The starting design was an 82-residue minibinder that sat with its first and third helices against part of the DNA-directed RNA polymerase subunit beta from Nocardia. All structures and binding outcomes described here were computed, and none was measured.

Target sequence: MAMVDDTLGAITMPAELAARVRLHMQRQGIRLGPIISHPRSSRWTWLVRPDIPDDVATFARLFRAQIAVARPGGEIALPSPVRRHRGFRCWSQAPADGYRPSGMVVLTAVDACGGLSRRHRC

Starting design: SEEEEILEILMLVSWLFFTNNPREALRVARRKFRKMDKKSPAYRQVARDILEFLRNNKVDDDEEFVEEVEEFIEELEEILAQ

Backbone model:
Amino acid sequence: MAMVDDTLGAITMPAELAARVRLHMQRQGIRLGPIISHPRSSRWTWLVRPDIPDDVATFARLFRAQIAVARPGGEIALPSPVRRHRGFRCWSQAPADGYRPSGMVVLTAVDACGGLSRRHRC
Amino acid sequence: SEEEEILEILMLVSWLFFTNNPREALRVARRKFRKMDKKSPAYRQVARDILEFLRNNKVDDDEEFVEEVEEFIEELEEILAQ
């Protein structure tokens, strides 16, 4: 378990969007940092530097787009090295050296991939 | 304010599936949602937002938590059917 604070944040999103975001970041030469897979919920979580504005409009917009951002004081459940079975959370991108991308950089990539749009068009 | 209440509810719901204490977070979120002004236009919108989120985010936790999530879903469906 890790605590969200001024050095550690998290952004979670649907896995299909996350795969596109990962590819986009790689194409832009942006290091990915640690990514957790949640197979049972089909979502990925980026561990990030927490620099996303803490306001209601931002969080509500992200929430409606199926994107969750951890706020200061929260906890992040990390993959367990002991419990490894199908369907349990695991590293999609393992931590290597403490690097984490900016949260805003990840959200910019999400926006570039169309992930901030509520697609209820006809 | 109502906006701060909504943020608190949405934050708790959005992190349910990524915390080690999801049952507590769910109970707090449900309690806060039930305390909203039911005549506010925001009440039904928040209910809809939570319902959509829960339907699109499968639980990978124990059976008791899954049952509590499904109870909340049923509550929200009933509210929105009125």

The target's F63, on a helix, was surrounded by binder residues L10, V13 and S14 from helix 1 and D49 and F53 from helix 3. Elsewhere on helix 1, E3 and L7 met the target's V56, and W15 lay against its A10, V69 and A70. Binder loops added contacts at the edges, with F18 reaching the target's strands and N57 hydrogen bonding to its R43 and Q66.

The first variant, D49→N in binder helix 3, was predicted to impair binding. The aspartate had rested against the target's F63 and formed a salt bridge with its R64, whereas the asparagine variant could not be placed reliably. Since the two side chains are nearly the same size, loss of the negative charge was the likely cause. D49 was retained.

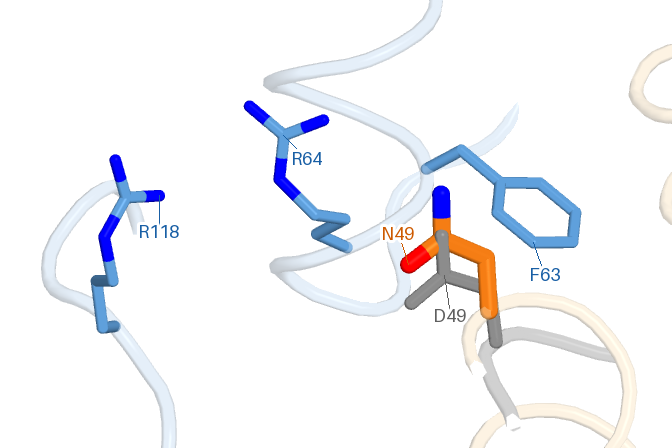
D49→N beside target F63 and R64, with the old side chain in gray, the new one in orange and target residues in blue. Throughout, dashed lines are the polar contacts of just the one model drawn; the discussion ignores those that don't recur across predictions.

The loop mutation N20→I was predicted to be harmless but no better, and it was not kept. Isoleucine touched the target's M1 just as asparagine had. A backbone hydrogen bond between binder F18 and target A77 disappeared, with no evident net cost.

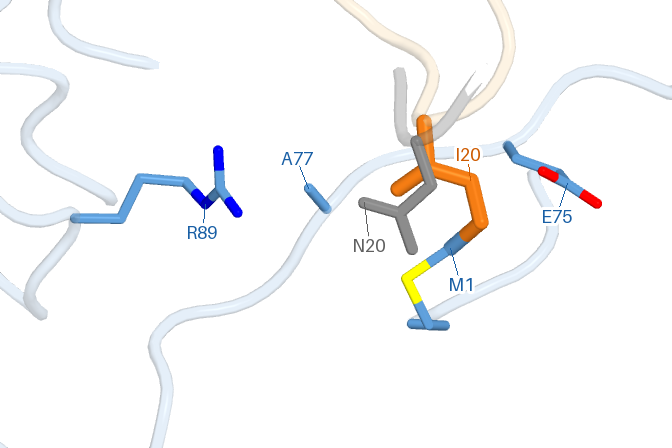
N20→I with target M1, A77 and R89.

Together, M11→N, F18→L and Q45→R were predicted to improve binding. In helix 1, N11 kept methionine's contact with target R71. In the loop, the smaller L18 stayed against target T12 and H38 but gave up R43 and the backbone bond to A77. Position 45, in helix 3, had no lasting contact before or after. Binder L7 also gained target D55, and binder W15 gained target T12, suggesting that helix 1 had settled more closely. No single mutation could be credited, and all three were carried forward.

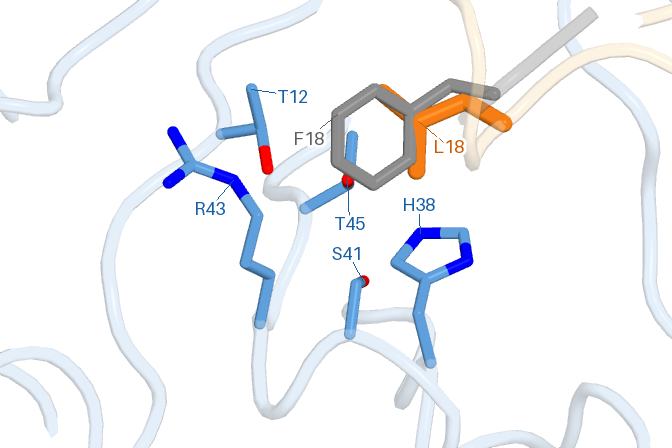
F18→L among target T12, H38 and R43.

A variant combining L10→G, L18→H and D49→E was expected to hurt badly and was discarded. Its position on the target was too uncertain to read contacts from. Glycine removed the side chain that had covered target A60 and F63, and it tends to destabilize helices. Histidine made the loop position more polar, and glutamate lengthened the acid that had paired with target R64. Any of these could have contributed.

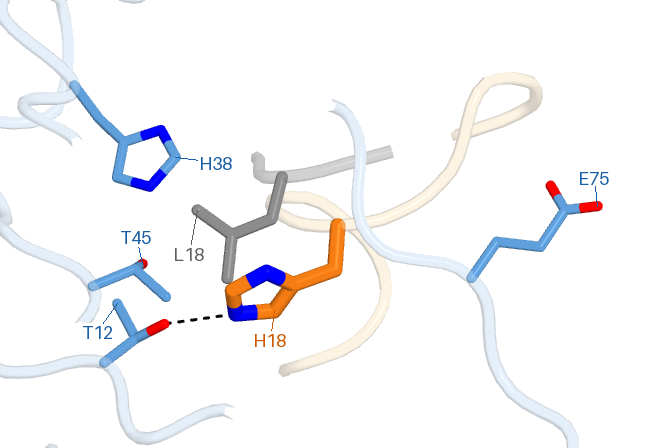
L18→H near target T12, H38 and T45.

In helix 1, S14→D was predicted to be harmful, so serine stayed. Aspartate kept the contact with target F63 and added A68, but binder W15 lost target A10 and T12, and binder L7 lost target D55. A charge in this largely nonpolar spot is costly to strip of water, and accommodating it may have shifted the helix.

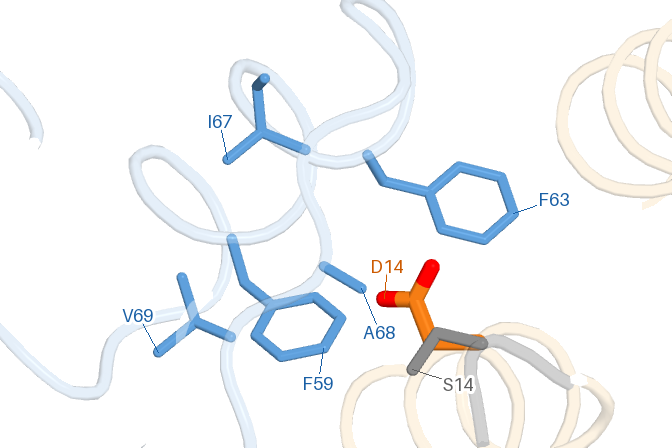
S14→D facing target F59, F63 and A68.

F53→N, in helix 3, was predicted to impair binding and was dropped. Asparagine still reached target F63, but a small amide probably replaced the contact between aromatic rings poorly. The nearby hydrogen bond from binder N57 to target Q66 was also lost.

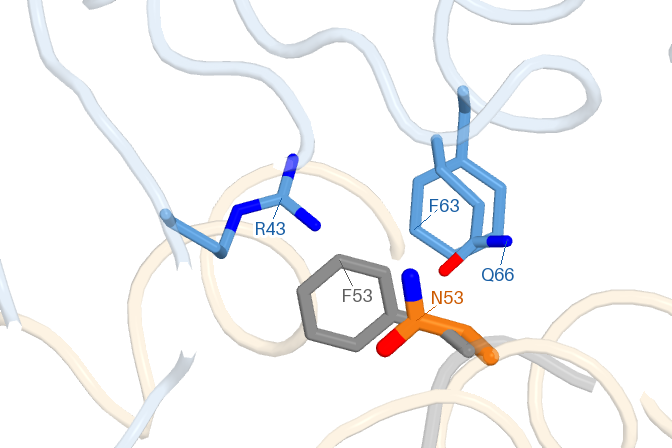
F53→N with target R43, F63 and Q66.

The mutation S14→E was predicted to be very harmful and was rejected. Serine had fitted against target F63, while glutamate left no dependable model of the complex. The longer acid presumably added crowding to the cost of burying a charge.

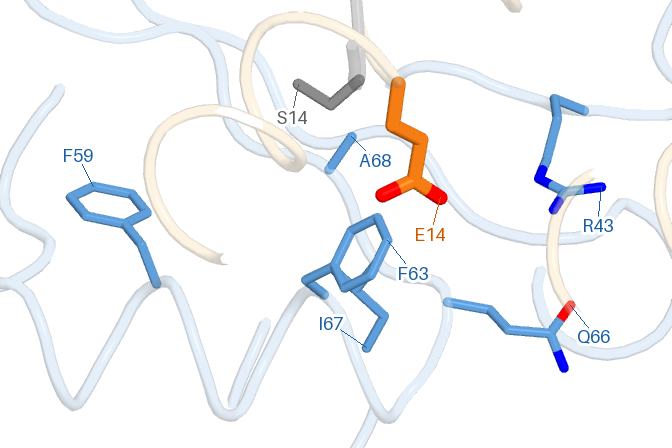
S14→E among target F59, F63, Q66 and A68.

N20→D was expected to help, and this variant became the best design so far. By this stage the binder's loop asparagine was hydrogen bonded to target R89, and aspartate turned that link into a salt bridge. Because isoleucine had brought no gain here, although in an earlier design, the benefit most likely came from matching the arginine's positive charge.

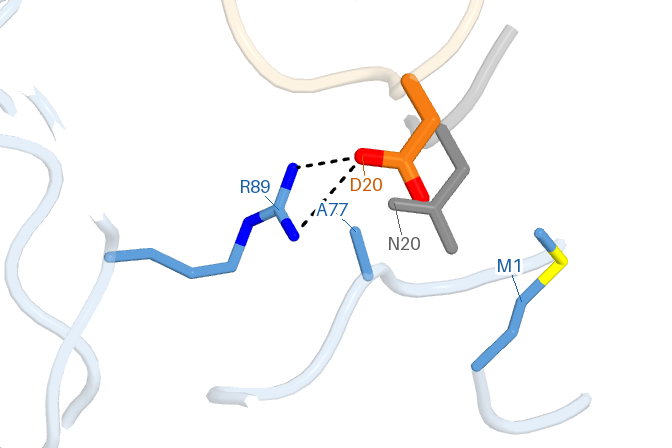
N20→D near target M1, A77 and R89.

Introducing N11→L, I50→F and D60→W at once was predicted to impair binding, and none was kept. L11 added target F59 to its contact with R71, and in helix 3, F50 pressed against target F63, which isoleucine had only grazed. However, the loop residue W60 made no lasting contact, forfeiting the backbone hydrogen bond from D60 to target R40, and binder L18 lost target T12. These losses may have outweighed the extra nonpolar contact, though the individual effects could not be separated.

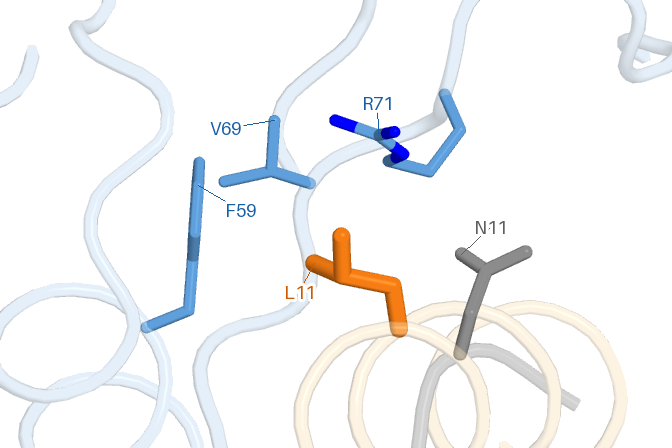
N11→L beside target F59, V69 and R71.

In the loop after helix 1, F17→M was expected to hurt. Methionine lay against target S41, which phenylalanine had scarcely reached, so the contacts did not explain the result. F17 remained in place.

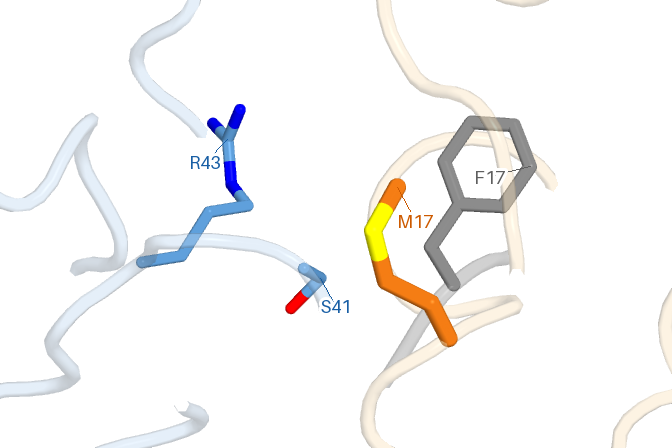
F17→M with target S41 and R43.

The combination of E3→Q, L7→V and D49→T was predicted to impair binding severely and was set aside. No trustworthy bound arrangement emerged. Binder E3 had touched target V56, and binder L7 had spanned target D55, V56, F59 and R71, a reach that the shorter valine would struggle to match. Threonine removed the charge facing target R64, as D49→N had, but its share of the damage was unknown.

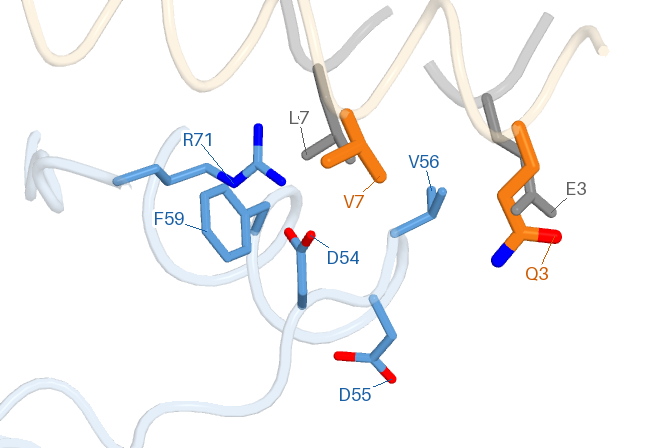
L7→V and E3→Q near target D55, V56, F59 and R71.

On its own, L7→M was predicted to leave binding about the same, and leucine was retained. Methionine preserved all of leucine's contacts and extended to target D54. This position in helix 1 seemed to accept another nonpolar side chain of similar bulk, without rewarding the extra reach.

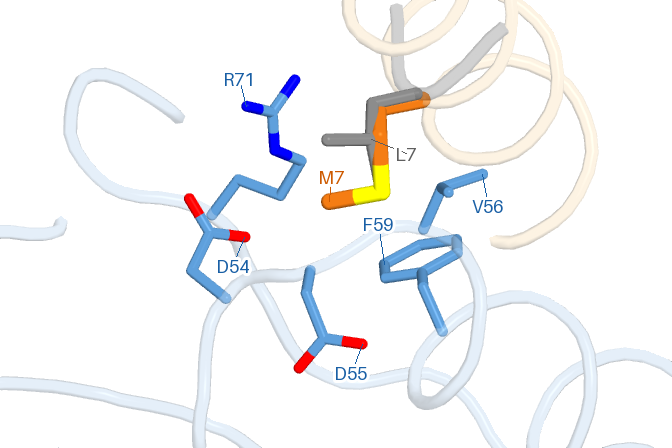
L7→M with target D54, D55, V56, F59 and R71.

At the same position, L7→R was predicted to be harmful and was not adopted. Arginine hydrogen bonded to the backbone of target D54 and still touched V56 and R71, but it left D55 and F59. Its positive charge also lay close to that of target R71. Repulsion and lost nonpolar contact probably cost more than the new bond returned.

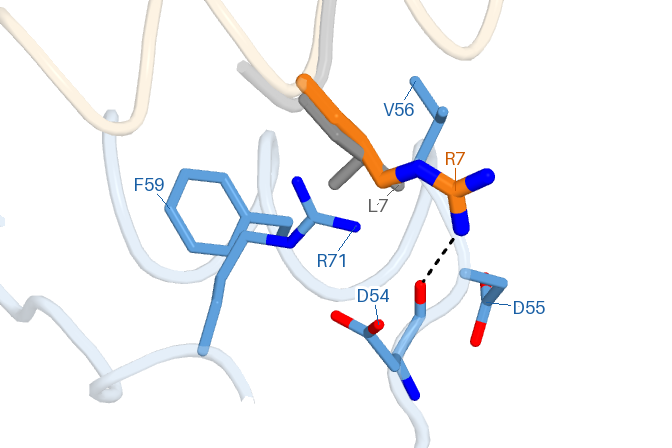
L7→R with target D54, V56, F59 and R71.

L18→T was predicted to improve binding greatly and was carried into the best design so far. Threonine gave up leucine's contact with target T12, kept H38 and R43, and gained a backbone hydrogen bond with target R89. Next to it, binder F17 gained a backbone hydrogen bond with target S41, although the one between binder D60 and target R40 was lost in this comparison. The smaller side chain may have let the loop approach closely enough for these new bonds to form.

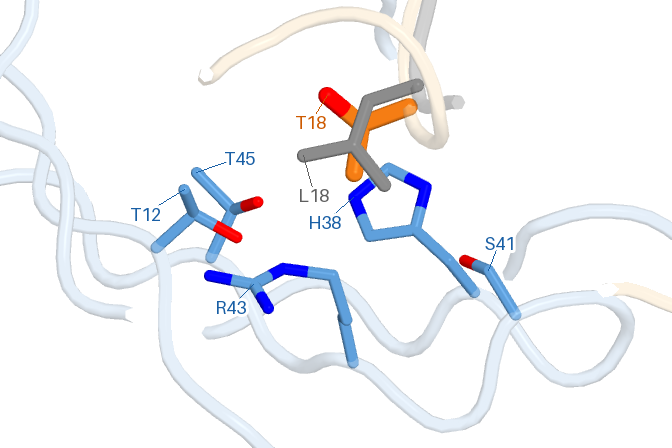
L18→T among target T12, H38, S41 and R43.

Repeated in the design containing T18, S14→D was expected to hurt severely, and serine was again kept. Serine had touched target F59 and F63, whereas aspartate touched F63 and A68, and binder W15 lost target T45 and V69. Aspartate had thus disturbed the neighboring tryptophan in both backgrounds, supporting the idea that an acid fitted poorly here.

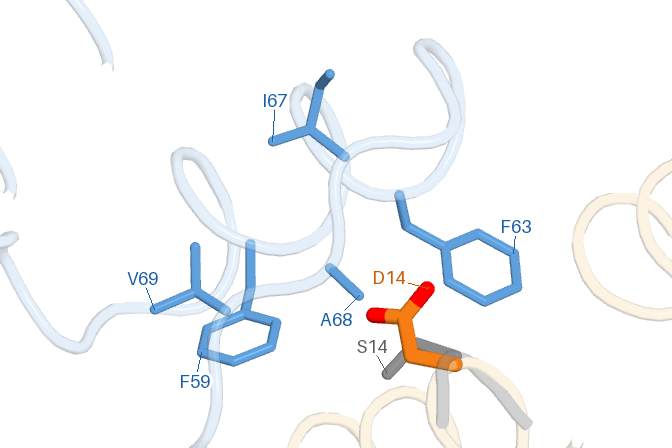
S14→D with target F59, F63, A68 and V69.

N56→R, in helix 3, was predicted to impair binding and was discarded. Asparagine had only brushed target Q66, while arginine lay against it and hydrogen bonded to the backbone of target R64. These gains did not account for the outcome, though adding a positive charge to an arginine-rich surface may have been unfavorable.

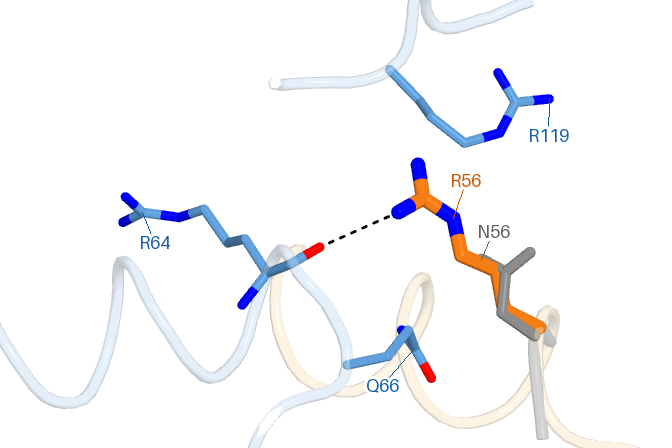
N56→R near target R64, Q66 and R119.

The mutation E4→D in helix 1 was predicted to be harmless, with no advantage, so glutamate stayed. Neither acid made a lasting contact with the target, which probably explained why shortening the side chain mattered little.

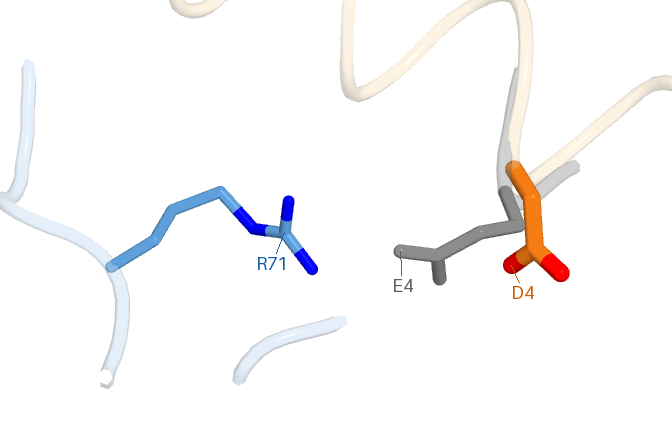
E4→D with target R71.

F53→Y was expected to hurt and was not kept. Tyrosine met target F63 and Q66 just as phenylalanine had, so the contacts offered no explanation. One possibility was that the added hydroxyl became partly buried without a good partner.

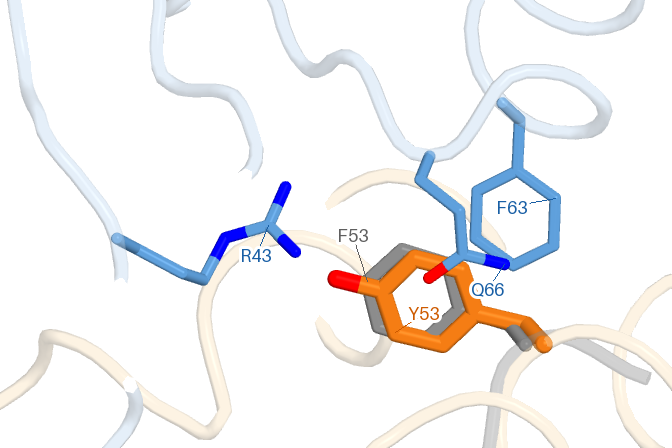
F53→Y beside target R43, F63 and Q66.

The best design overall was the one produced by L18→T. It differed from the start by M11→N, F18→T, N20→D and Q45→R, had a confidently modelled interface, and was predicted to bind far better than the starting design.

Final design: SEEEEILEILNLVSWLFTTDNPREALRVARRKFRKMDKKSPAYRRVARDILEFLRNNKVDDDEEFVEEVEEFIEELEEILAQ

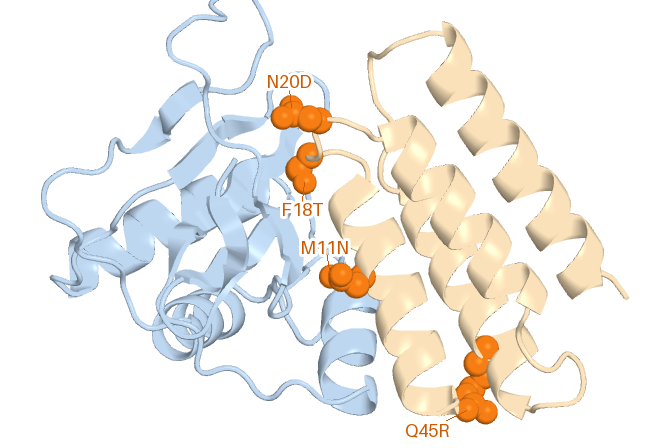
The whole final complex, with the target in pale blue, the binder in pale orange and side chains that differ from the start as orange spheres.

Overall, the predictions favored a binder that covered the nonpolar patch around the target's F59 and F63 and offered polar partners to the surrounding arginines. Binder L7, L10, V13, S14 and F53 covered that patch, with W15 spread across the adjoining surface. Position 7 suited leucine or methionine, position 14 favored small, neutral serine over either acid, and position 53 favored phenylalanine over asparagine or tyrosine. The case for nonpolar side chains at 10, 13 and 15 rested mainly on their contacts, since none was changed alone.

Around this core, the predictions favored aspartate at binder positions 49 and 20, paired with target R64 and R89 respectively. They also favored a compact threonine at 18, with its loop making backbone hydrogen bonds to target S41 and R89. Binder N57 and D60 completed the rim in the final model, the former bonding to target R43 and Q66 and the latter to the backbone of target R40. The changes to avoid were an acid at 14, loss of the charge at 49, methionine at 17, and arginine at 7 or 56, near the target's own arginines. Added contact alone was a poor guide, as several variants that gained contacts were predicted to bind no better, or worse.